# Side-chain changes in an antibody Fv against a HesB/YadR/YfhF family protein

The target was a HesB/YadR/YfhF family protein from Bacillaceae.

Target sequence (residues cited without a prefix): MTISIDQNAYKWFEKEFEIPKPFFIRLYPQYAGFGDKNKGYSLAFSLETPTIAAQQQEIDGITFYVESNDTWFFDETDVEIKYSDAVQEIIAAYKEHH

Starting Fv (heavy chain H: and light chain L:, each numbered sequentially): VH: EVQLVQSGAEVKKPGESLKISCRGSGYSYSLNVVGWVRQMPGKGLEWMGIILRFNSFTRYSPSFQGQVTISADKSINTAYLQWSSLKASDTAMYYCARLEFLLSGSSKLIDYWGQGTLVTVSS VL: DIQMTQSPSSLSASVGDRVTITCRASQSIRKYLNWYQQKPGKTPKLLIYAVSNLESGVPSRFSGSGSGTDFTLTISSLQPEDFATYYCQQSKGILRLSFGQGTKVEIK

Computed backbone of the complex, before any changes:
Amino acid sequence: MTISIDQNAYKWFEKEFEIPKPFFIRLYPQYAGFGDKNKGYSLAFSLETPTIAAQQQEIDGITFYVESNDTWFFDETDVEIKYSDAVQEIIAAYKEHH
Amino acid sequence: EVQLVQSGAEVKKPGESLKISCRGSGYSYSLNVVGWVRQMPGKGLEWMGIILRFNSFTRYSPSFQGQVTISADKSINTAYLQWSSLKASDTAMYYCARLEFLLSGSSKLIDYWGQGTLVTVSS
Amino acid sequence: DIQMTQSPSSLSASVGDRVTITCRASQSIRKYLNWYQQKPGKTPKLLIYAVSNLESGVPSRFSGSGSGTDFTLTISSLQPEDFATYYCQQSKGILRLSFGQGTKVEIK
């Protein structure tokens, strides 16, 4: 499993927070609420330093990572974090391994 | 389950100092972004400011800048709200709150509140 | 700073009534709008996030709508447990939140 952050998503995180670099974005699964996705978990993020990162990507002072305890959510998939101009929000795109 | 436990009610006189606390029980990475909310008697909720626990970066609402100090202790999952010199107008309920950020849907919300700390300042 | 203005500041209603509360932002916040309920002596409780998504355990009589600057919380058939104060909260400024002044819903 891999994590990729597209350039526009990176710029969104940088601009949205406006905090001193370096900083860390933890990506983690959260169980979706009633009437939401209906498919179980969705991605959330938090501003915290890694404990035991299984996957990470650093872009210009911002580190995006997944903790090893959370890898079960991403097994058999690759994840791209994108900024969608169409809906003007950050989205996660999942792709199965072949 | 995450719980935010605040320090107990305080009765103080004008000019006294005070430091109240908000401790996360069950330690979670989600407690790294903590906000404070004031509610004066009979009034609405007022956002005071936020702290990032990992680097102690703070951002205050303009009306609270210079009026209070928000701080945190990295080692014990605790955030603090502090006054150097209390005024009678500081009489209020103070809530700590955890911010949750959902990537999908781009939602930012307060998903957990502390039970509140009542601060009464009177001569 | 993004100011949030709620209307009305208070209202009286009977059980079974349809209640509508509005919230206006001083600038576009797109869909970054949440609603909270607070009963006397209790901590606030999240009802709705991102305009229209009900938090787990929230009854379906609550609904939210709107976008940009104008938002609405609707209670389709008011129940005794719904008498409370309701707050909108913008989350577009991810580290710069703000609340509306609140709308108190009272028994008529």

All structures and binding outcomes described here were predicted by computation, and none came from an assay.

## 1. H:Leu103→Ile and L:Ile94→Ser

H:Leu103, in CDR-H3, made a backbone hydrogen bond with Leu43 and lay among Leu43, Phe45, Ile90 and Ala92. L:Ile94, in CDR-L3, touched Glu16, Phe17 and Phe45. The mutant scored above the starting design and became the baseline.

H:Ile103 kept the leucine's contacts and added Ile81 and Ile91, while neighbouring H:Phe101 and H:Leu102 reached Leu47 and Ala44, respectively. L:Ser94 retained only Phe17. The β-branched isoleucine probably suited these hydrophobic strands better, although neither change was tested alone.

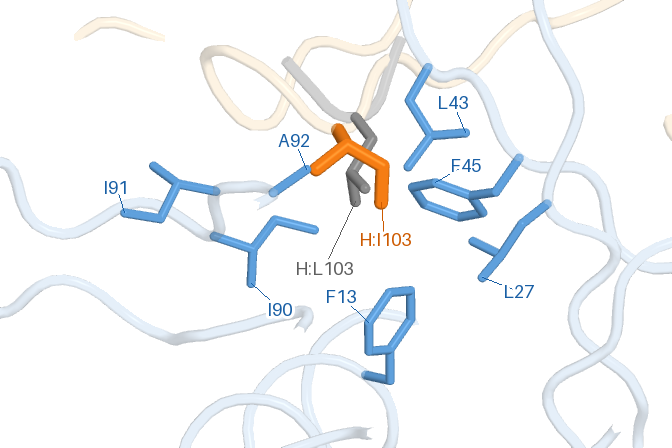
H:Leu103→Ile, with the old side chain gray, the new one orange and target residues including Leu43, Phe45, Ile90 and Ile91 blue. These views use one predicted model apiece and draw its polar contacts as dashes; the text follows the consensus of the predictions, so the two can differ.

## 2. H:Asn32→Leu and H:Phe57→Ile

H:Asn32 of CDR-H1 was hydrogen-bonded to Glu48, and H:Phe57 of CDR-H2 rested against Ile19 and Pro20. The calculation disfavored this pair, and the baseline stood.

Both replacements kept their neighbours, but the hydrogen bond disappeared and H:Val33 left Leu47. Leucine may have been a poor partner for the carboxylate, or isoleucine may have covered the target loop less well than a flat ring.

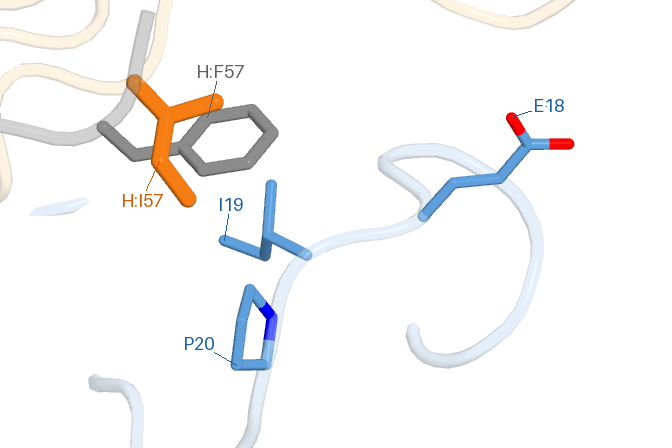
H:Phe57→Ile beside Glu18, Ile19 and Pro20.

## 3. H:Phe101→Ile and H:Ser106→Tyr

In CDR-H3, H:Phe101 contacted Phe17, Phe45 and Leu47 and paired its backbone with that of Phe45. H:Ser106 touched Trp12 and Glu89 and bonded to the Ile90 backbone. This mutant scored far below the baseline.

H:Ile101 kept only Phe17, H:Tyr106 found no lasting partner, and contacts with Gln30, Glu48 and Ile91 were lost elsewhere. The phenyl ring had probably helped seat the loop against the target strand, though the bulky tyrosine may have added to the disruption.

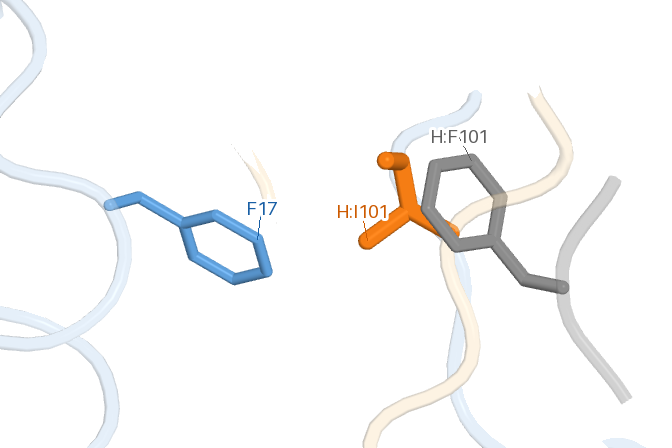
H:Phe101→Ile near Phe17, with the old binder superimposed on the new pose.

## 4. H:Phe54→Trp and L:Arg30→Pro

H:Phe54 of CDR-H2 lay against Phe23, Leu47 and Thr49. L:Arg30 of CDR-L1 hydrogen-bonded to Gln88 and the backbones of Val87 and Gln88. By the model, the mutant was less likely to bind than the baseline.

H:Trp54 lost Phe23, H:Leu102 left Ala44, and L:Pro30 merely grazed Gln88. The indole may have been too large for the phenyl site, while proline could donate none of the arginine's hydrogen bonds.

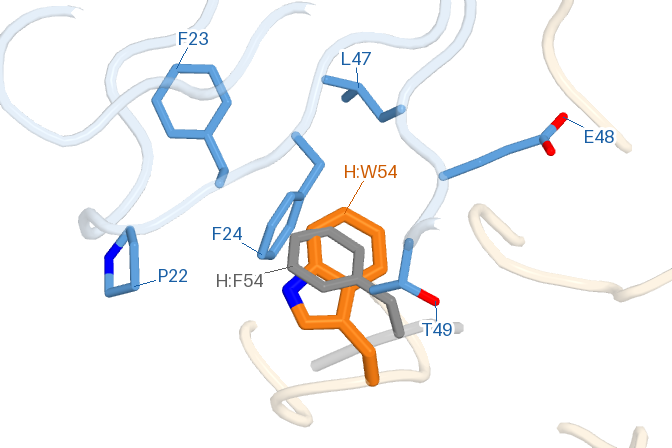
H:Phe54→Trp with Phe23, Phe24, Leu47 and Thr49.

## 5. H:Phe101→Leu and H:Leu102→Val

H:Phe101 spanned Phe17, Phe45 and Leu47, and H:Leu102 touched Ala44. Changing both put the mutant below the baseline.

H:Leu101 held only Leu47 and lost the backbone bond to Phe45, while H:Val102 met Gln30 instead of Ala44. Farther along the loop, H:Ile103 lost Ile91 and H:Ser106 its bond to Ile90. Hydrophobicity alone seemed insufficient at H:101, although the valine may have shared the cost.

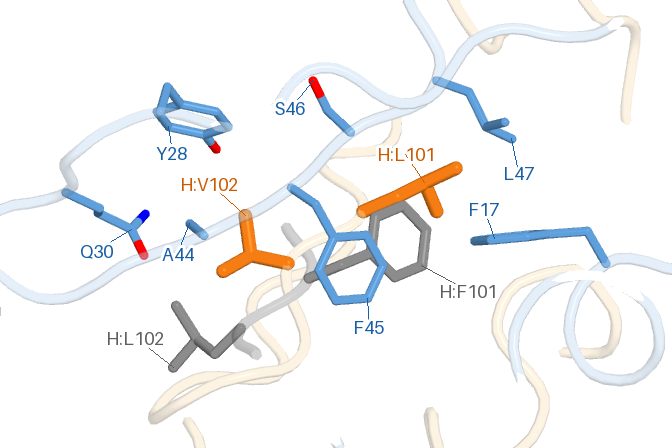
H:Phe101→Leu and H:Leu102→Val among Phe17, Gln30, Ala44, Phe45 and Leu47.

## 6. H:Phe101→Val and H:Ser106→Asp

H:Phe101 linked the helix at Phe17 to the strand at Phe45 and Leu47, and H:Ser106 adjoined Trp12, Glu89 and Ile90. The mutant was disfavored relative to the baseline.

H:Val101 reached only Phe17, and H:Asp106 made no persistent contact, perhaps repelled by Glu89. L:Leu95 picked up Leu47, but contacts with Gln30, Ala44 and Glu48 were lost. Again an aliphatic residue at H:101 lacked the backbone pairing, suggesting that the ring helped maintain it.

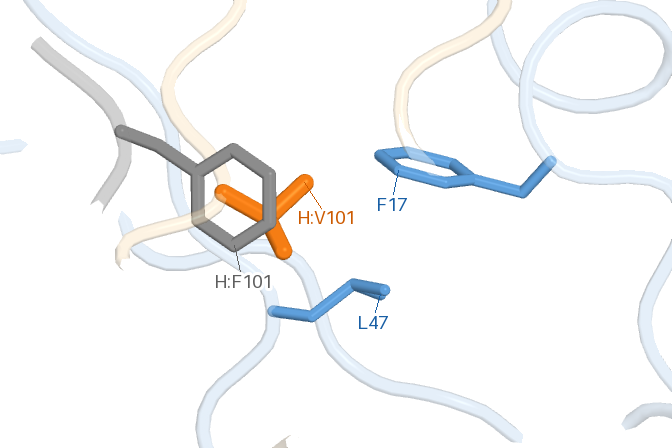
H:Phe101→Val near Phe17 and Leu47, with the old binder overlaid on the new pose.

## 7. H:Ser106→Asn and L:Arg30→Glu

Both original residues bonded to target backbone, H:Ser106 at Ile90 and L:Arg30 at Val87 and Gln88. The mutant scored about level with the baseline, which was retained.

H:Asn106 reproduced the serine's contacts, whereas L:Glu30 disengaged. Elsewhere H:Leu52 gained Leu47 and H:Phe54 gained Phe24. The arginine's hydrogen bonds thus appeared dispensable, unless these gains offset their loss.

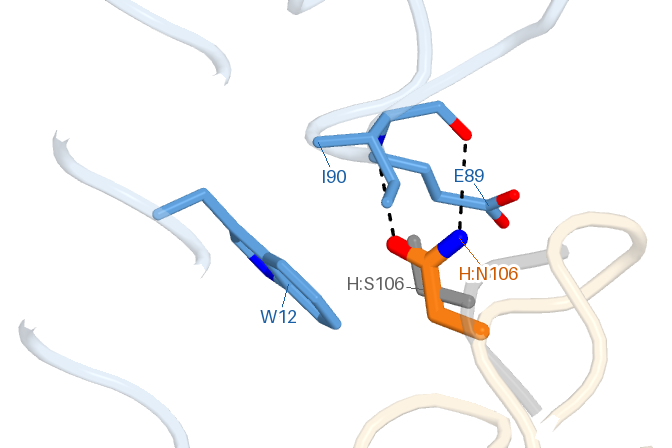
H:Ser106→Asn beside Trp12, Glu89 and Ile90.

## 8. H:Asn32→Leu and H:Phe54→Thr

H:Asn32 bonded to Glu48, next to the patch of Phe23, Leu47 and Thr49 covered by H:Phe54. The calculation strongly disfavored the mutant.

H:Thr54 retained only Thr49, and H:Leu32 touched Leu47 and Glu48 without a hydrogen bond. In CDR-H3, H:Phe101 lost Leu47 and H:Ser106 its bond to Ile90. Since mutant 2 carried the same leucine with a smaller penalty, uncovering the hydrophobic patch was the likelier cause of the steep fall.

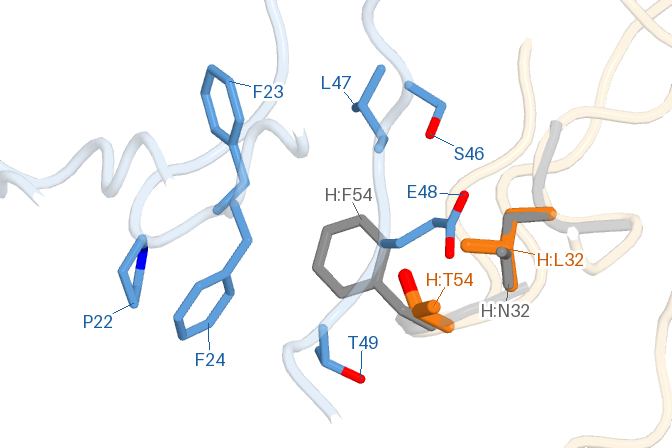
H:Phe54→Thr and H:Asn32→Leu with Phe23, Leu47, Glu48 and Thr49.

## 9. H:Phe54→Glu and H:Ser104→Tyr

H:Phe54 covered Phe23, Leu47 and Thr49, while H:Ser104 of CDR-H3 only brushed Leu43 and Ile90. The model rated this mutant far less likely to bind than the baseline.

H:Glu54 hydrogen-bonded to Thr49 and touched Glu48 but gave up Phe23 and Leu47. H:Tyr104 reached Phe34. Trading hydrophobic contact for a carboxylate beside Glu48 was probably costly, although the tyrosine's share was unknown.

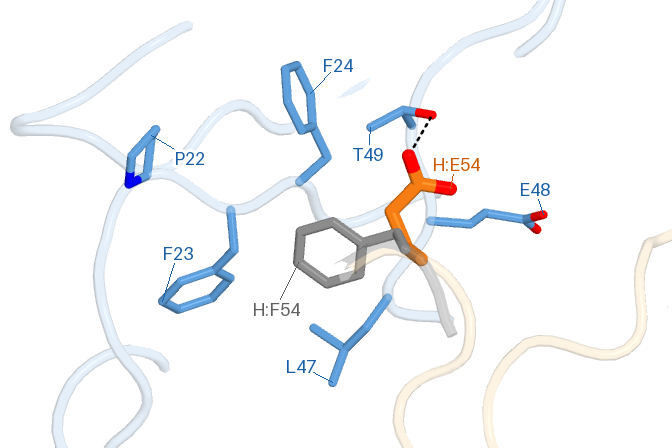
H:Phe54→Glu near Phe23, Leu47, Glu48 and Thr49.

## 10. H:Glu100→Asp and L:Ser91→Pro

H:Glu100 of CDR-H3 lay against Gln30, and L:Ser91 of CDR-L3 made glancing contact with Glu16. The pair scored below the baseline.

H:Asp100 bonded to Tyr28 and H:Ser104 to the Ala92 backbone, but L:Pro91 had no stable partner. H:Lys108 lost its salt bridge with Glu16, H:Phe101 left Leu47, and H:Ser106 lost its bond to Ile90. Either the shorter acid or the rigid proline may have shifted CDR-H3.

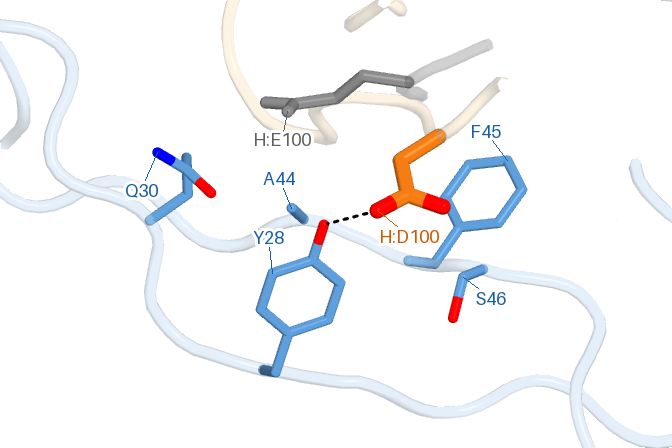
H:Glu100→Asp with Tyr28, Gln30 and Ala44.

## 11. H:Ser104→Glu and L:Tyr32→Arg

Both old residues were marginal contacts, H:Ser104 near Leu43 and Ile90, and L:Tyr32 of CDR-L1 near Trp12 and Gln88. The calculation favored the mutant, and both changes entered the baseline.

L:Arg32 formed salt bridges with Glu16 and Glu89, and L:Arg30 exchanged its bond to the Gln88 backbone for a bridge to Glu89. H:Glu104 only skimmed Ile90. Charge complementarity at this acidic patch was the most plausible explanation, though the arginine was not tested separately.

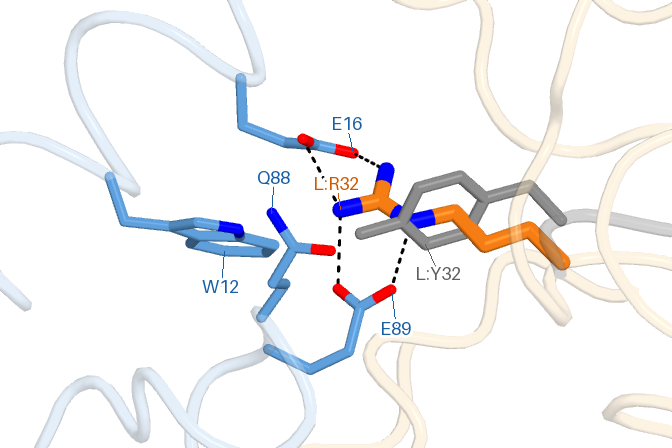
L:Tyr32→Arg among Trp12, Glu16, Gln88 and Glu89.

## 12. H:Gly105→Arg and H:Ser106→Gly

In CDR-H3, H:Gly105 lightly touched Glu89, while H:Ser106 contacted Trp12 and bonded to Glu89 and the Ile90 backbone. Predicted binding was essentially unchanged, and neither change was kept.

H:Arg105 grazed Phe34, H:Gly106 lost the serine's contacts, and L:Arg32 settled against Glu89. The serine's hydrogen bonds apparently mattered little, which pointed to H:101 as the main source of the losses in mutants 3 and 6.

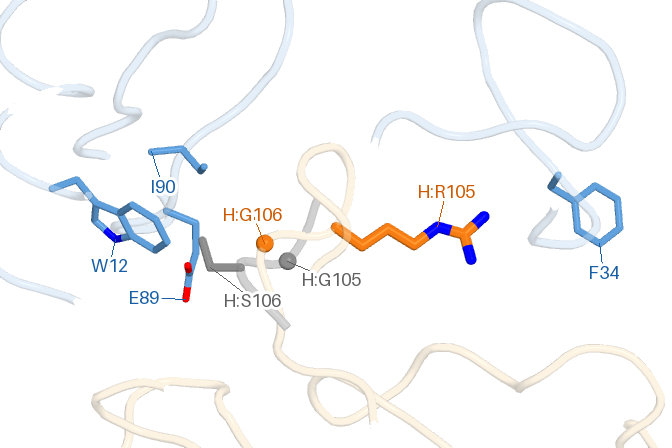
H:Ser106→Gly and H:Gly105→Arg with Trp12, Phe34, Glu89 and Ile90.

## 13. H:Asn32→Tyr and H:Glu100→Val

In the baseline, H:Asn32 hydrogen-bonded to Glu48, and H:Glu100 to Tyr28 and Gln30. The mutant was more likely to bind, by the model, and became the new baseline.

H:Tyr32 bonded to Arg26 and lay over Ser46 and Glu48. Glu48 also gained a salt bridge with H:Arg53 and contact with H:Phe54. H:Val100 sat loosely by Tyr28, Gln30 and Ala44. The gain may have come from tyrosine's longer reach, from removing a charge that was costly to desolvate, or from both.

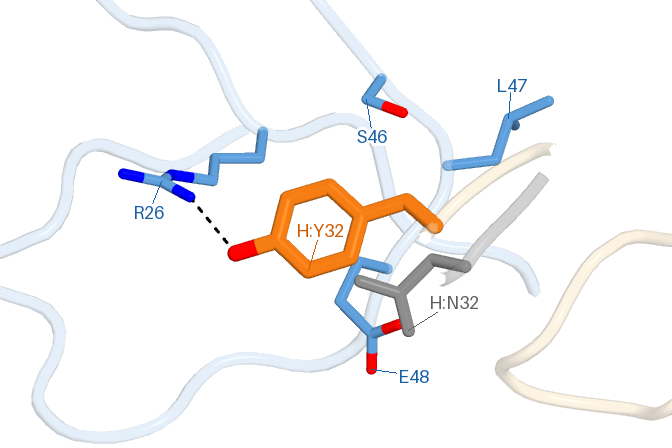
H:Asn32→Tyr beside Arg26, Ser46, Leu47 and Glu48.

## 14. H:Gly105→Tyr and L:Ser94→Asn

H:Gly105 lay just within reach of Glu89, and L:Ser94 now bonded to the backbones of Glu16 and Phe17. The calculation showed no clear preference, so the baseline stayed.

L:Asn94 bonded to Glu18 instead, and H:Tyr105 only brushed Glu89 and Ile90. H:Phe54 gained Ile19 as H:Leu52 lost Leu47. One polar attachment seemed to substitute for another, with the added ring contributing little.

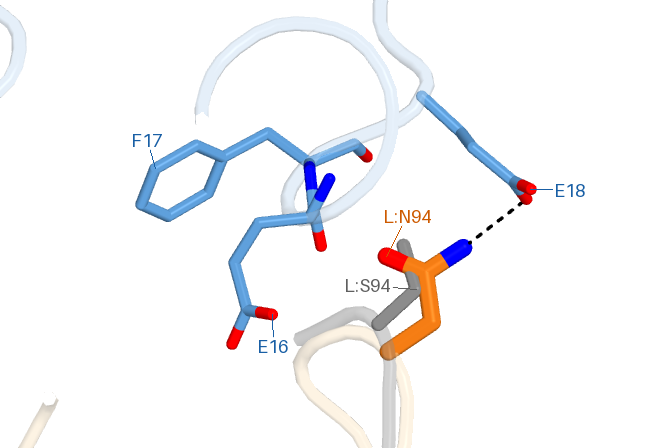
L:Ser94→Asn near Glu16, Phe17 and Glu18.

## 15. H:Phe54→Tyr and L:Ser91→His

H:Phe54 now touched Phe23, Phe24, Leu47, Glu48 and Thr49, while L:Ser91 scarcely reached Glu16. The mutant scored below the baseline.

H:Tyr54 lost both target phenylalanines, and L:His91 remained peripheral. L:Ser94 engaged Glu16 more closely, but H:Phe101 lost Leu47, and H:Ser106 lost Trp12 and its bond to Glu89. Even an added hydroxyl seemed unwelcome at H:54, although the histidine could also have disturbed neighbouring loops.

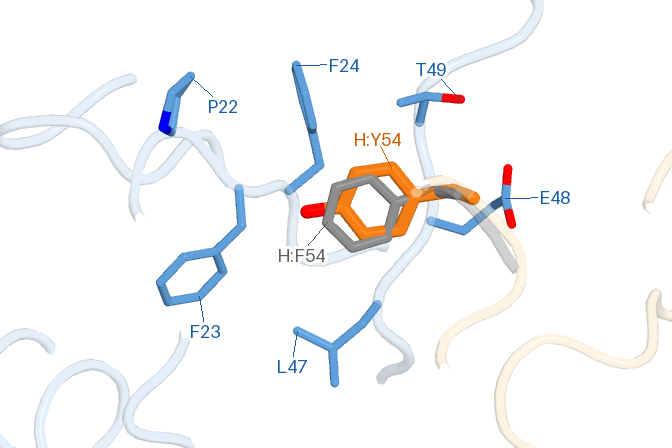
H:Phe54→Tyr with Phe23, Phe24, Leu47, Glu48 and Thr49.

## 16. H:Phe101→Tyr and L:Ser94→Leu

H:Phe101 sat among Phe17, Phe45 and Leu47, and L:Ser94 bonded to the Glu16 and Phe17 backbones. By the model, these changes made binding less likely than for the baseline.

H:Tyr101 preserved the backbone pairing with Phe45 but lost Leu47. L:Leu94 traded hydrogen bonds for contact with Trp12, Glu16, Phe17 and Phe45. L:Arg96 gained a salt bridge to Glu18, while H:Lys108 lost its bridge to Glu16. A hydroxyl in a nonpolar site, or leucine crowding Glu16, could explain the decline.

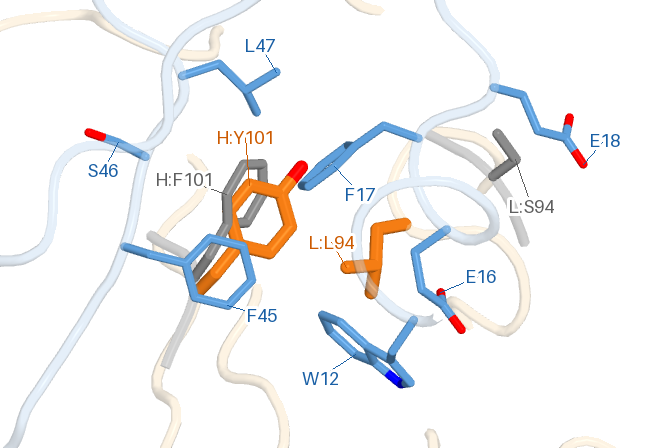
H:Phe101→Tyr and L:Ser94→Leu among Trp12, Glu16, Phe17, Phe45 and Leu47.

## 17. H:Tyr32→Pro and L:Asn53→Lys

H:Tyr32 bonded to Arg26 and covered Ser46 and Glu48, whereas L:Asn53 of CDR-L2 had no regular target partner. The mutant scored on a par with the baseline and was not adopted.

H:Pro32 touched only Glu48, which lost its contacts with H:Arg53 and H:Phe54, and L:Lys53 remained unengaged. The contacts did not explain why these losses were tolerated, but the result cautioned against crediting tyrosine alone in mutant 13.

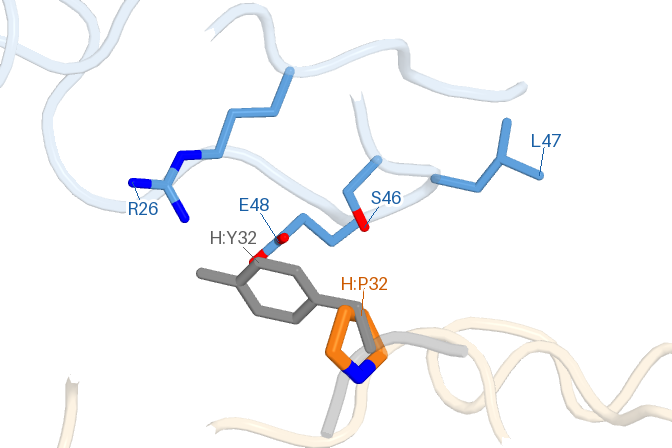
H:Tyr32→Pro beside Arg26, Ser46, Leu47 and Glu48.

## The resulting design

The best design was mutant 13, which scored far above the starting Fv and had a confidently predicted interface. It carried H:Asn32→Tyr, H:Glu100→Val, H:Leu103→Ile, H:Ser104→Glu, L:Tyr32→Arg and L:Ile94→Ser.

Final sequence: VH: EVQLVQSGAEVKKPGESLKISCRGSGYSYSLYVVGWVRQMPGKGLEWMGIILRFNSFTRYSPSFQGQVTISADKSINTAYLQWSSLKASDTAMYYCARLVFLIEGSSKLIDYWGQGTLVTVSS VL: DIQMTQSPSSLSASVGDRVTITCRASQSIRKRLNWYQQKPGKTPKLLIYAVSNLESGVPSRFSGSGSGTDFTLTISSLQPEDFATYYCQQSKGSLRLSFGQGTKVEIK

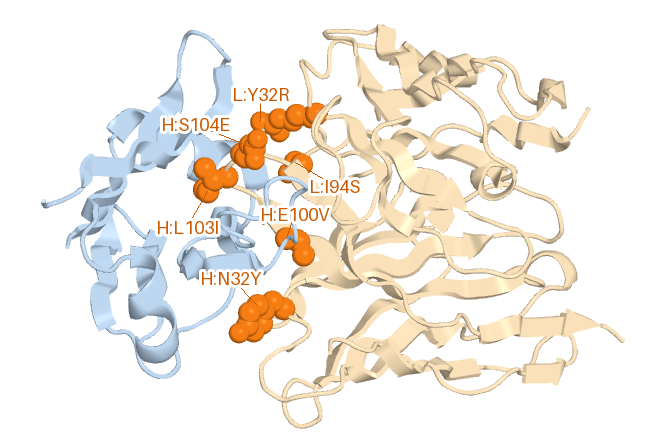
The final complex, with the target pale blue, the binder pale orange and the side chains that differ from the start as orange spheres.

## What the predictions favored

Because changes came in pairs, the preferences at single positions were inferences. The predictions favored a hydrophobic CDR-H3 hydrogen-bonded to the backbone of Leu43 and Phe45, with phenylalanine at H:101 spanning Phe17, Phe45 and Leu47, and isoleucine at H:103 reaching Ile81 and Ile90 to Ala92. They also favored phenylalanine at H:54, over Phe23, Phe24 and Leu47.

Around this core, the favored designs placed arginine at L:32 between Glu16 and Glu89, a small polar residue at L:94, and tyrosine at H:32 together with valine at H:100. Positions H:105, H:106 and L:30 tolerated quite different side chains, and H:32 also accepted proline.

The changes to avoid were replacements of either anchoring phenylalanine: every mutant with an aliphatic residue or tyrosine at H:101, or with a small, acidic or larger aromatic residue at H:54, scored below its baseline. Leucine at H:32 and proline or histidine at L:91 likewise appeared only in disfavored mutants. Overall, the calculation was more forgiving of lost peripheral hydrogen bonds than of a poorer fit in the hydrophobic core.